A phenylalanine in a loop near the C-terminus was the one aromatic residue of the site on the target, a bacterial helix-turn-helix transcriptional regulator. Beside it lay a leucine-rich helix end, a short loop and a glutamate. The binder was an 84-residue minibinder that met this surface with its second and third helices. All structures and binding outcomes here were computed, and none was measured.

Target sequence: MIRQPENFPETVKEVRRLLALSQEELAHALGVSFATVNRWENGKTVPSKLAQRQFEQFCKQKRKDGFLVEGKEL

Starting binder sequence: MEELFRDLRRIKGLSAKEKSRLMQEIARDLRDRAERDPSFFRAFHIAVRAKAVVDSKEPGWRREFNRLVDEAIEELERVAAAQQ

This is the structural model for those sequences.
Amino acid sequence: MIRQPENFPETVKEVRRLLALSQEELAHALGVSFATVNRWENGKTVPSKLAQRQFEQFCKQKRKDGFLVEGKEL
Amino acid sequence: MEELFRDLRRIKGLSAKEKSRLMQEIARDLRDRAERDPSFFRAFHIAVRAKAVVDSKEPGWRREFNRLVDEAIEELERVAAAQQ
Repeated sequence: MIRQPENFPETVKEVRRLLALSQEELAHALGVSFATVNRWENGKTVPSKLAQRQFEQFCKQKRKDGFLVEGKEL
Repeated sequence: MEELFRDLRRIKGLSAKEKSRLMQEIARDLRDRAERDPSFFRAFHIAVRAKAVVDSKEPGWRREFNRLVDEAIEELERVAAAQQ
């Protein structure tokens, strides 16, 4: 593994944590395998452009729903 | 909602590992509640933040965790009062 998107593994992990999801639950929500999410979070797999878009759309929906917020305004 | 309050009251006395596990369970419960009732969103976000704090182990994490637990209790008290 010689290159991965700089922030994709960290972003996936952070979003999952912010939504209180296990890796298995996130995988189910995205329609991918548990192993795929695990490899993404550990930087073992470079996600396809389609997978990146799918994840971005998932995040956009969760922001609209009110579940995904960024920042420290608690 | 008695179980949530019971868990939040006892969590300060637990080990860091047990705090993390129980706060994850609390966050999950609040997520499920927020799906049906938006008044739970703030408590959900507080719980998620508390989980992140205990997992970070940054200096001062215990004090910040305890503050967030108190904030979650206060928020849930406001939610309960509004439902009467």

Each mutant carried one substitution and was compared with the parent, meaning the best design up to that point.

## Mutant 1: R49E

R49E in the binder was expected to lower affinity for the target. In helix 3, Arg49 had hydrogen-bonded to the backbone of target Lys72 and rested against Leu74. With glutamate, the binder could not be placed reliably. A shorter, acidic side chain cannot donate a hydrogen bond as arginine does, which may explain the loss.

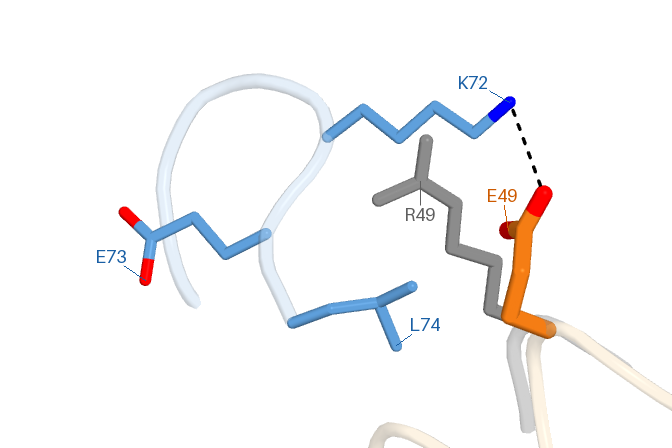
R49E beside target Lys72, Glu73 and Leu74, with the old side chain in gray, the new one in orange and target residues in blue. Each close-up shows one of several predicted models, with close polar atoms joined by dashes; only those that persist from model to model count as bonds in the text.

## Mutant 2: K17A

In a word, the prediction for K17A was neutral. Neither lysine nor alanine at this helix 2 position made a lasting contact with the target, so removing the charge apparently cost nothing. The starting design remained the parent.

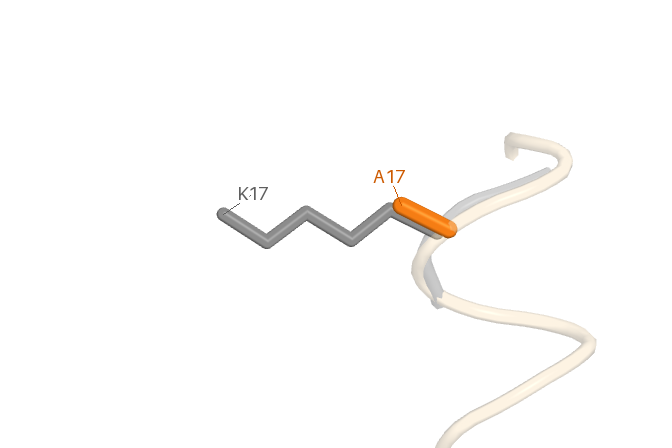
K17A, with no target residue near enough to be drawn.

## Mutant 3: A52M

A52M likely made the binder much looser than the parent. Ala52, in helix 3, had no stable contact with the target, yet methionine left the binding mode uncertain. The contacts did not explain this. One possibility was that the long side chain crowded the target helix bearing Arg17 and Leu18.

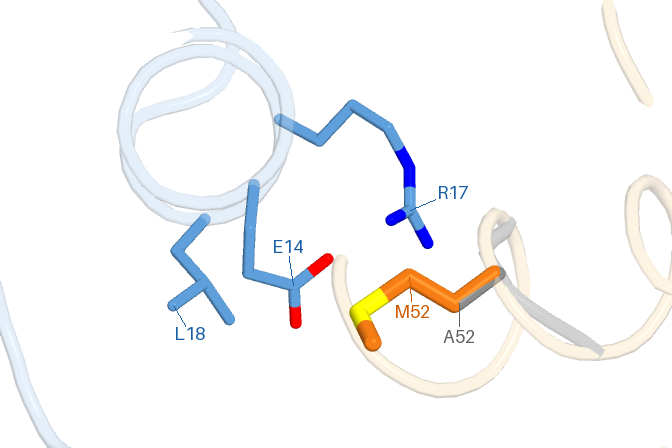
A52M laid onto the parent's pose, near target Glu14, Arg17 and Leu18.

## Mutant 4: E74A

The binder with E74A was a predicted hit comparable to the parent. Binder position 74, in helix 4, stayed clear of the target as either glutamate or alanine. Elsewhere, binder Ile46 lost touch with target Leu74, a hint that this contact was dispensable. The substitution was not kept.

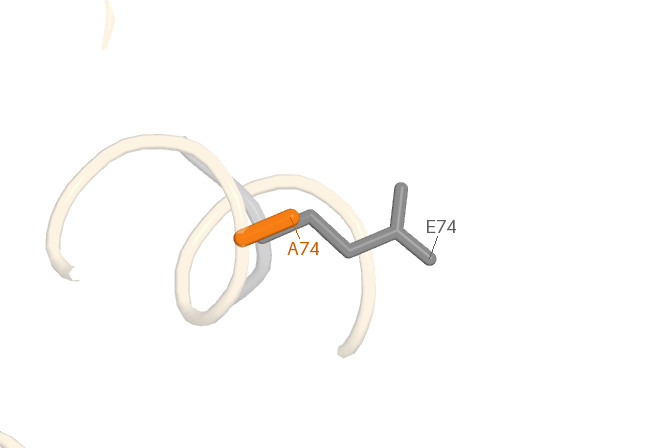
E74A, with no target residue within drawing range.

## Mutant 5: Q24Y

With Q24Y introduced, the computed verdict for binding was improvement. Gln24, in helix 2, had hydrogen-bonded to the backbone of target Ala20, whereas tyrosine lay against that residue. Binder Arg28 gained a hydrogen bond to the Ala20 backbone, and binder Phe44 lost its contact with Ala20. The ring may have helped by covering a small nonpolar residue while arginine took over the polar role. This mutant became the parent.

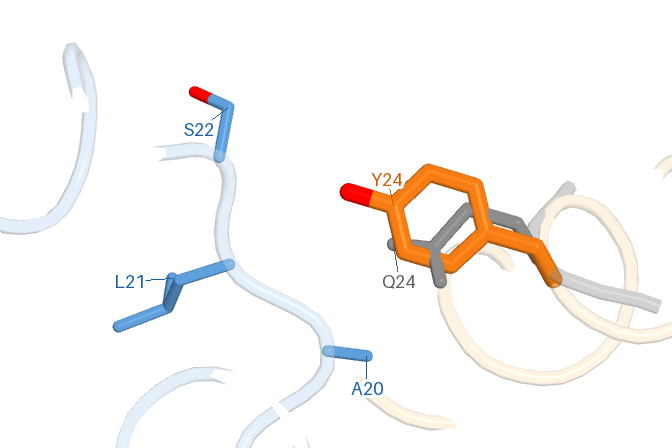
Q24Y next to target Ala20, Leu21 and Ser22.

## Mutant 6: Y24D

The modelled consequence of Y24D for complex formation was a loss. The tyrosine's packing against target Ala20 disappeared, and aspartate found no steady partner. Short and charged, it probably could neither cover the alanine as tyrosine had nor donate a hydrogen bond as glutamine could. Tyr24 stayed.

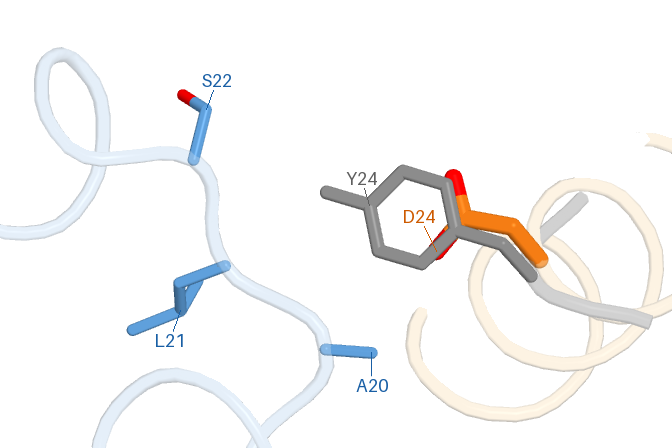
Y24D alongside target Ala20, Leu21 and Ser22.

## Mutant 7: H45T

H45T was expected to lower affinity sharply. In the parent, His45 of helix 3 hydrogen-bonded to the backbone of target Gly66 and Phe67 and leaned on Val69. The threonine mutant had no trustworthy docking arrangement. Threonine has a hydroxyl, but it was probably too short to reach the loop backbone, and it offered no ring to lay against the valine.

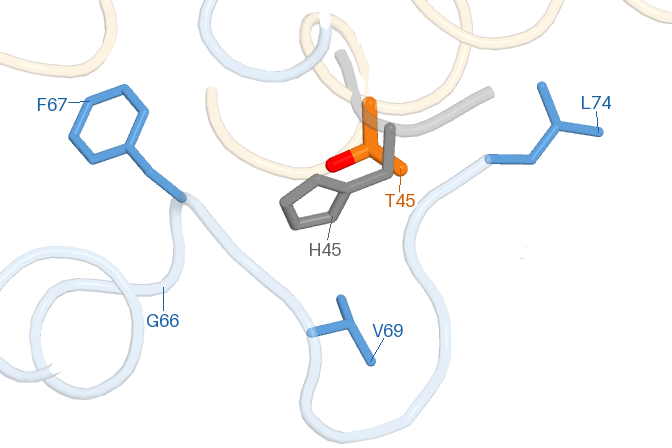
H45T with target Gly66, Phe67, Val69 and Leu74.

## Mutant 8: A27I

The forecast for A27I, summed up briefly, was far worse. Ala27, in helix 2, only grazed target Ala20, while isoleucine pressed against it. Binder Tyr24 and Arg31 gained hydrogen bonds to the backbone of target Ala20 and Leu19, respectively, but binder Phe44 came away from Leu19. The new contacts thus did not mean a better fit, and the branched side chain may have nudged the target out of its seat.

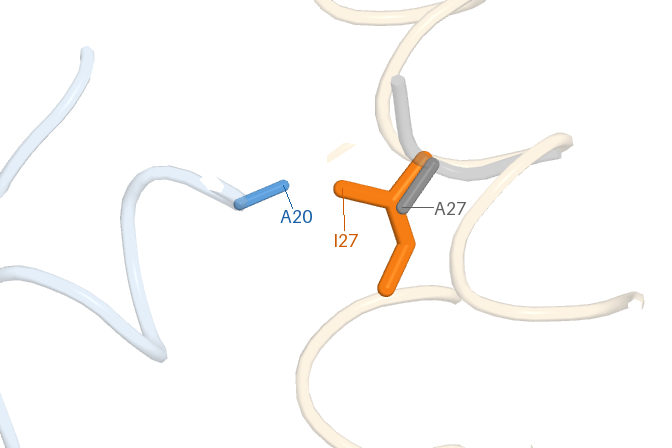
A27I facing target Ala20.

## Mutant 9: R31W

R31W was predicted to make a far looser binder than the parent. From helix 2, Arg31 had hydrogen-bonded to the backbone of target Ala20, formed a salt bridge with Glu25 and packed against Phe67. With tryptophan, no dependable complex emerged. The rigid, uncharged indole could not form the salt bridge and may have fitted poorly between the target's loops.

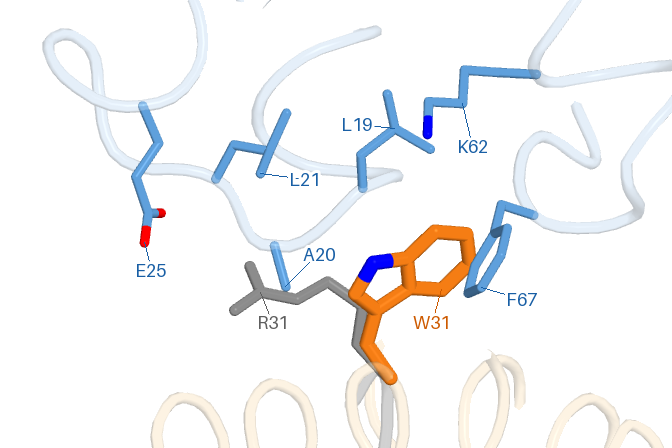
R31W overlaid on the parent's pose, among target Leu19, Ala20, Leu21, Glu25, Lys62 and Phe67.

## Mutant 10: R31H

The R31H binder was modelled as a much weaker hit than the parent. Its position on the target was unresolved, so nothing could be seen to replace the arginine's links to target Ala20, Glu25 and Phe67. Histidine can donate hydrogen bonds, but it is shorter and mostly neutral, and probably could not span these partners.

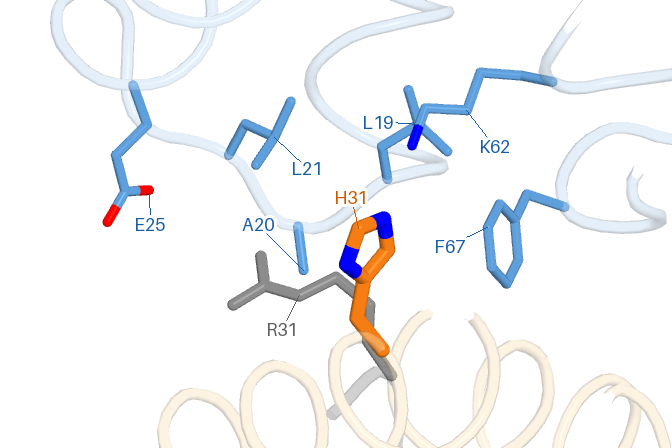
R31H amid target Leu19, Ala20, Leu21, Glu25, Lys62 and Phe67.

## Mutant 11: I46M

For I46M, the predicted verdict on binding was essentially no change. Ile46, in helix 3, had touched Leu74, the target's last residue, and methionine held no consistent contact. As in the E74A mutant, losing this packing seemed to matter little, perhaps because chain ends are often mobile. The parent kept Ile46.

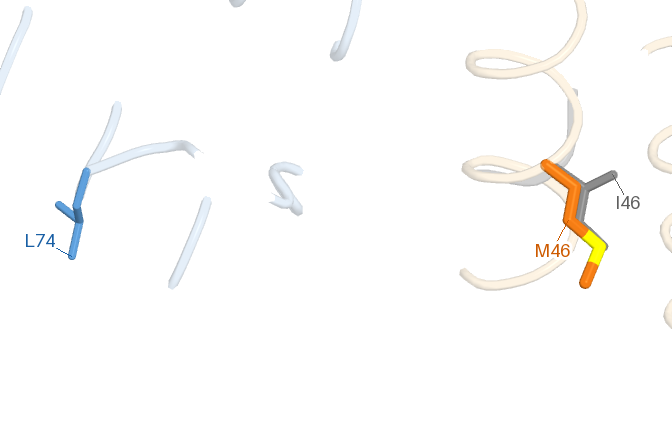
I46M near target Leu74.

## Mutant 12: F41L

The computed effect of F41L on complex formation was a gain. Phenylalanine and leucine at this helix 3 position both packed against target Gly66 and Phe67, so the contacts did not account for the difference. The smaller, still hydrophobic leucine may have settled more comfortably against the loop. This mutant, carrying Q24Y+F41L, became the parent.

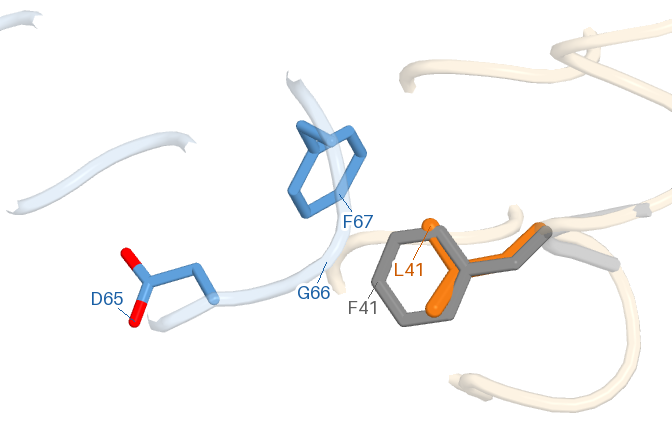
F41L against target Asp65, Gly66 and Phe67.

## Mutant 13: R31Y

R31Y was expected to reduce affinity greatly. In the new parent, Arg31 kept its bonds to the target's Ala20 backbone and Glu25, and lay against Leu21 as well as Phe67. Tyrosine left the pose in doubt. Its ring might have suited the hydrophobic neighbors, but a neutral hydroxyl was presumably a poor stand-in for the charged guanidinium group.

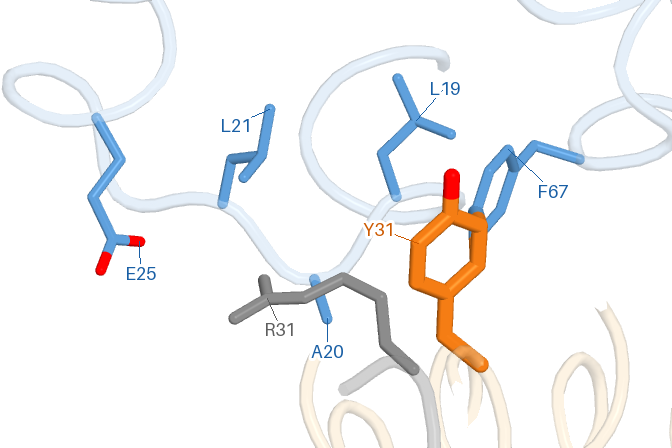
R31Y surrounded by target Leu19, Ala20, Leu21, Glu25 and Phe67.

## Mutant 14: A34K

Put briefly, the prediction for A34K was much worse. Ala34, in helix 2, had sat against target Phe67, and the lysine mutant yielded no convincing complex. The alanine's methyl group probably left just enough room for the ring, whereas lysine brought both bulk and charge to a nonpolar contact.

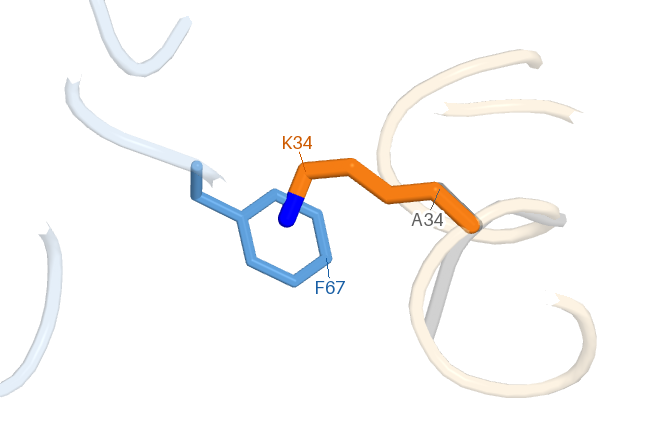
A34K superposed on the parent's pose, beside target Phe67.

## Mutant 15: R31K

R31K likely loosened binding a great deal relative to the parent. Lysine packed against target Leu19, Ala20 and Phe67, but the Glu25 salt bridge, the hydrogen bond to the Ala20 backbone and the Leu21 contact were all gone. Positive charge alone was evidently not enough. Arginine's longer reach and broad, flat head can engage a carboxylate and a backbone carbonyl together, which lysine's amine apparently could not do here.

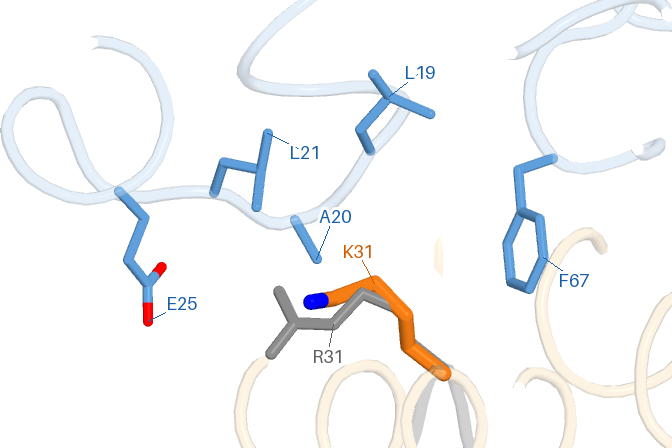
R31K with target Leu19, Ala20, Leu21, Glu25 and Phe67.

## Mutant 16: A27V

The binder with A27V was computed to be a far weaker hit than the parent. Valine, like alanine, only brushed target Ala20. As with isoleucine, however, binder Arg31 gained a hydrogen bond to the backbone of target Leu19, and binder Phe44 lost its packing on that leucine. The repeated pattern suggested that branching at position 27 shifted the interface. Both residues also favor a helix less than alanine does.

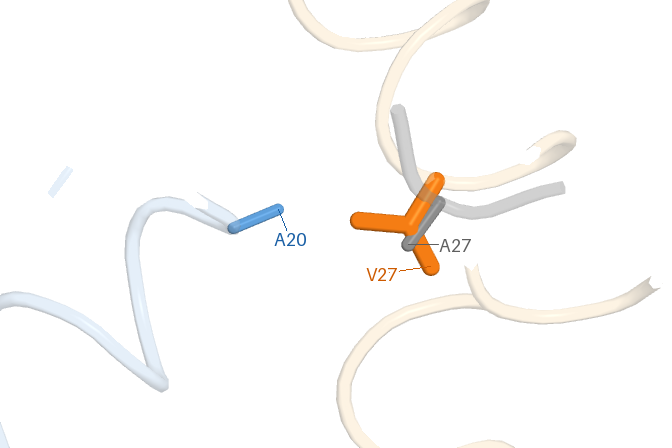
A27V opposite target Ala20.

## Mutant 17: R31Q

With R31Q in place, the predicted verdict was severe impairment of binding. Where arginine had tied together target Ala20, Leu21, Glu25 and Phe67, glutamine gave no credible bound arrangement. Its amide can form hydrogen bonds, but it lacks the charge and length of arginine. This fitted the other substitutions at position 31, none of which supplied a guanidinium group.

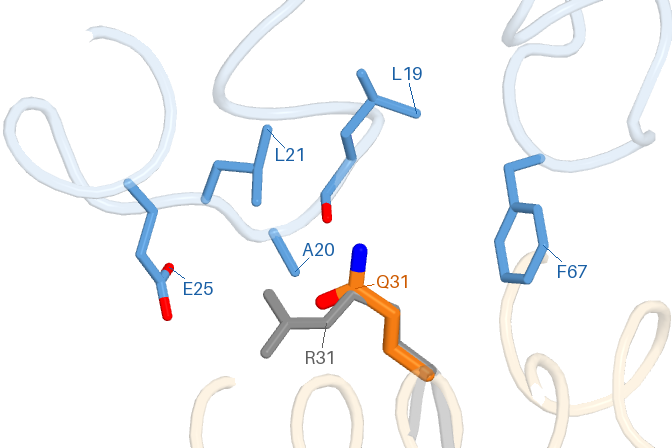
R31Q placed on the parent's pose, with target Leu19, Ala20, Leu21, Glu25 and Phe67.

## The resulting design

The best design overall was Q24Y+F41L. It was predicted to bind far better than the starting design, and its interface was modelled with confidence.

Final binder sequence: MEELFRDLRRIKGLSAKEKSRLMYEIARDLRDRAERDPSFLRAFHIAVRAKAVVDSKEPGWRREFNRLVDEAIEELERVAAAQQ

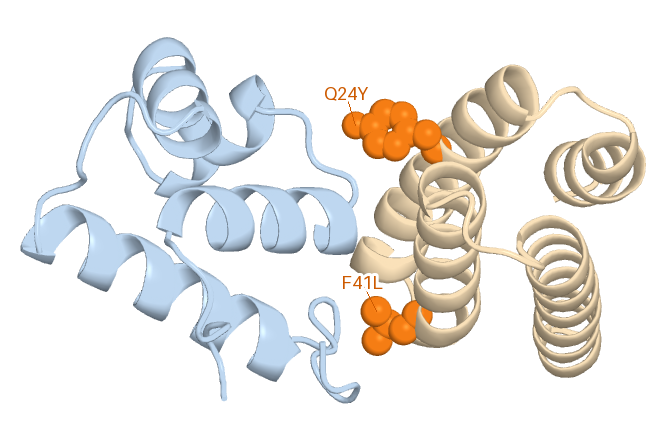
The whole final complex, with the target in pale blue, the binder in pale orange and the side chains that differ from the start as orange spheres.

## What the target wanted from a binder

The predictions favored arginine at binder position 31, joining the target's Ala20 backbone and Glu25 while lying against Leu21 and Phe67. Tryptophan, histidine, tyrosine, glutamine and even lysine all fared far worse. They also favored histidine over threonine at 45, to bond with the backbone of target Gly66 and Phe67, and arginine over glutamate at 49, although Arg49 had no steady contact in the final model.

Around these polar anchors, the modelled preference was for closely fitted packing: tyrosine at binder position 24 over target Ala20, and leucine at 41 against target Gly66 and Phe67. Binder Arg28, Glu35, Phe44 and Val48 also met the target but were never varied, so their individual worth remained unknown.

The predictions favored keeping alanine at binder positions 27, 34 and 52, where every larger residue tried did far worse, even where the alanine had little or no contact. They also argued against aspartate at 24. Binder positions 17, 46 and 74 tolerated the substitutions tried, with no expected gain.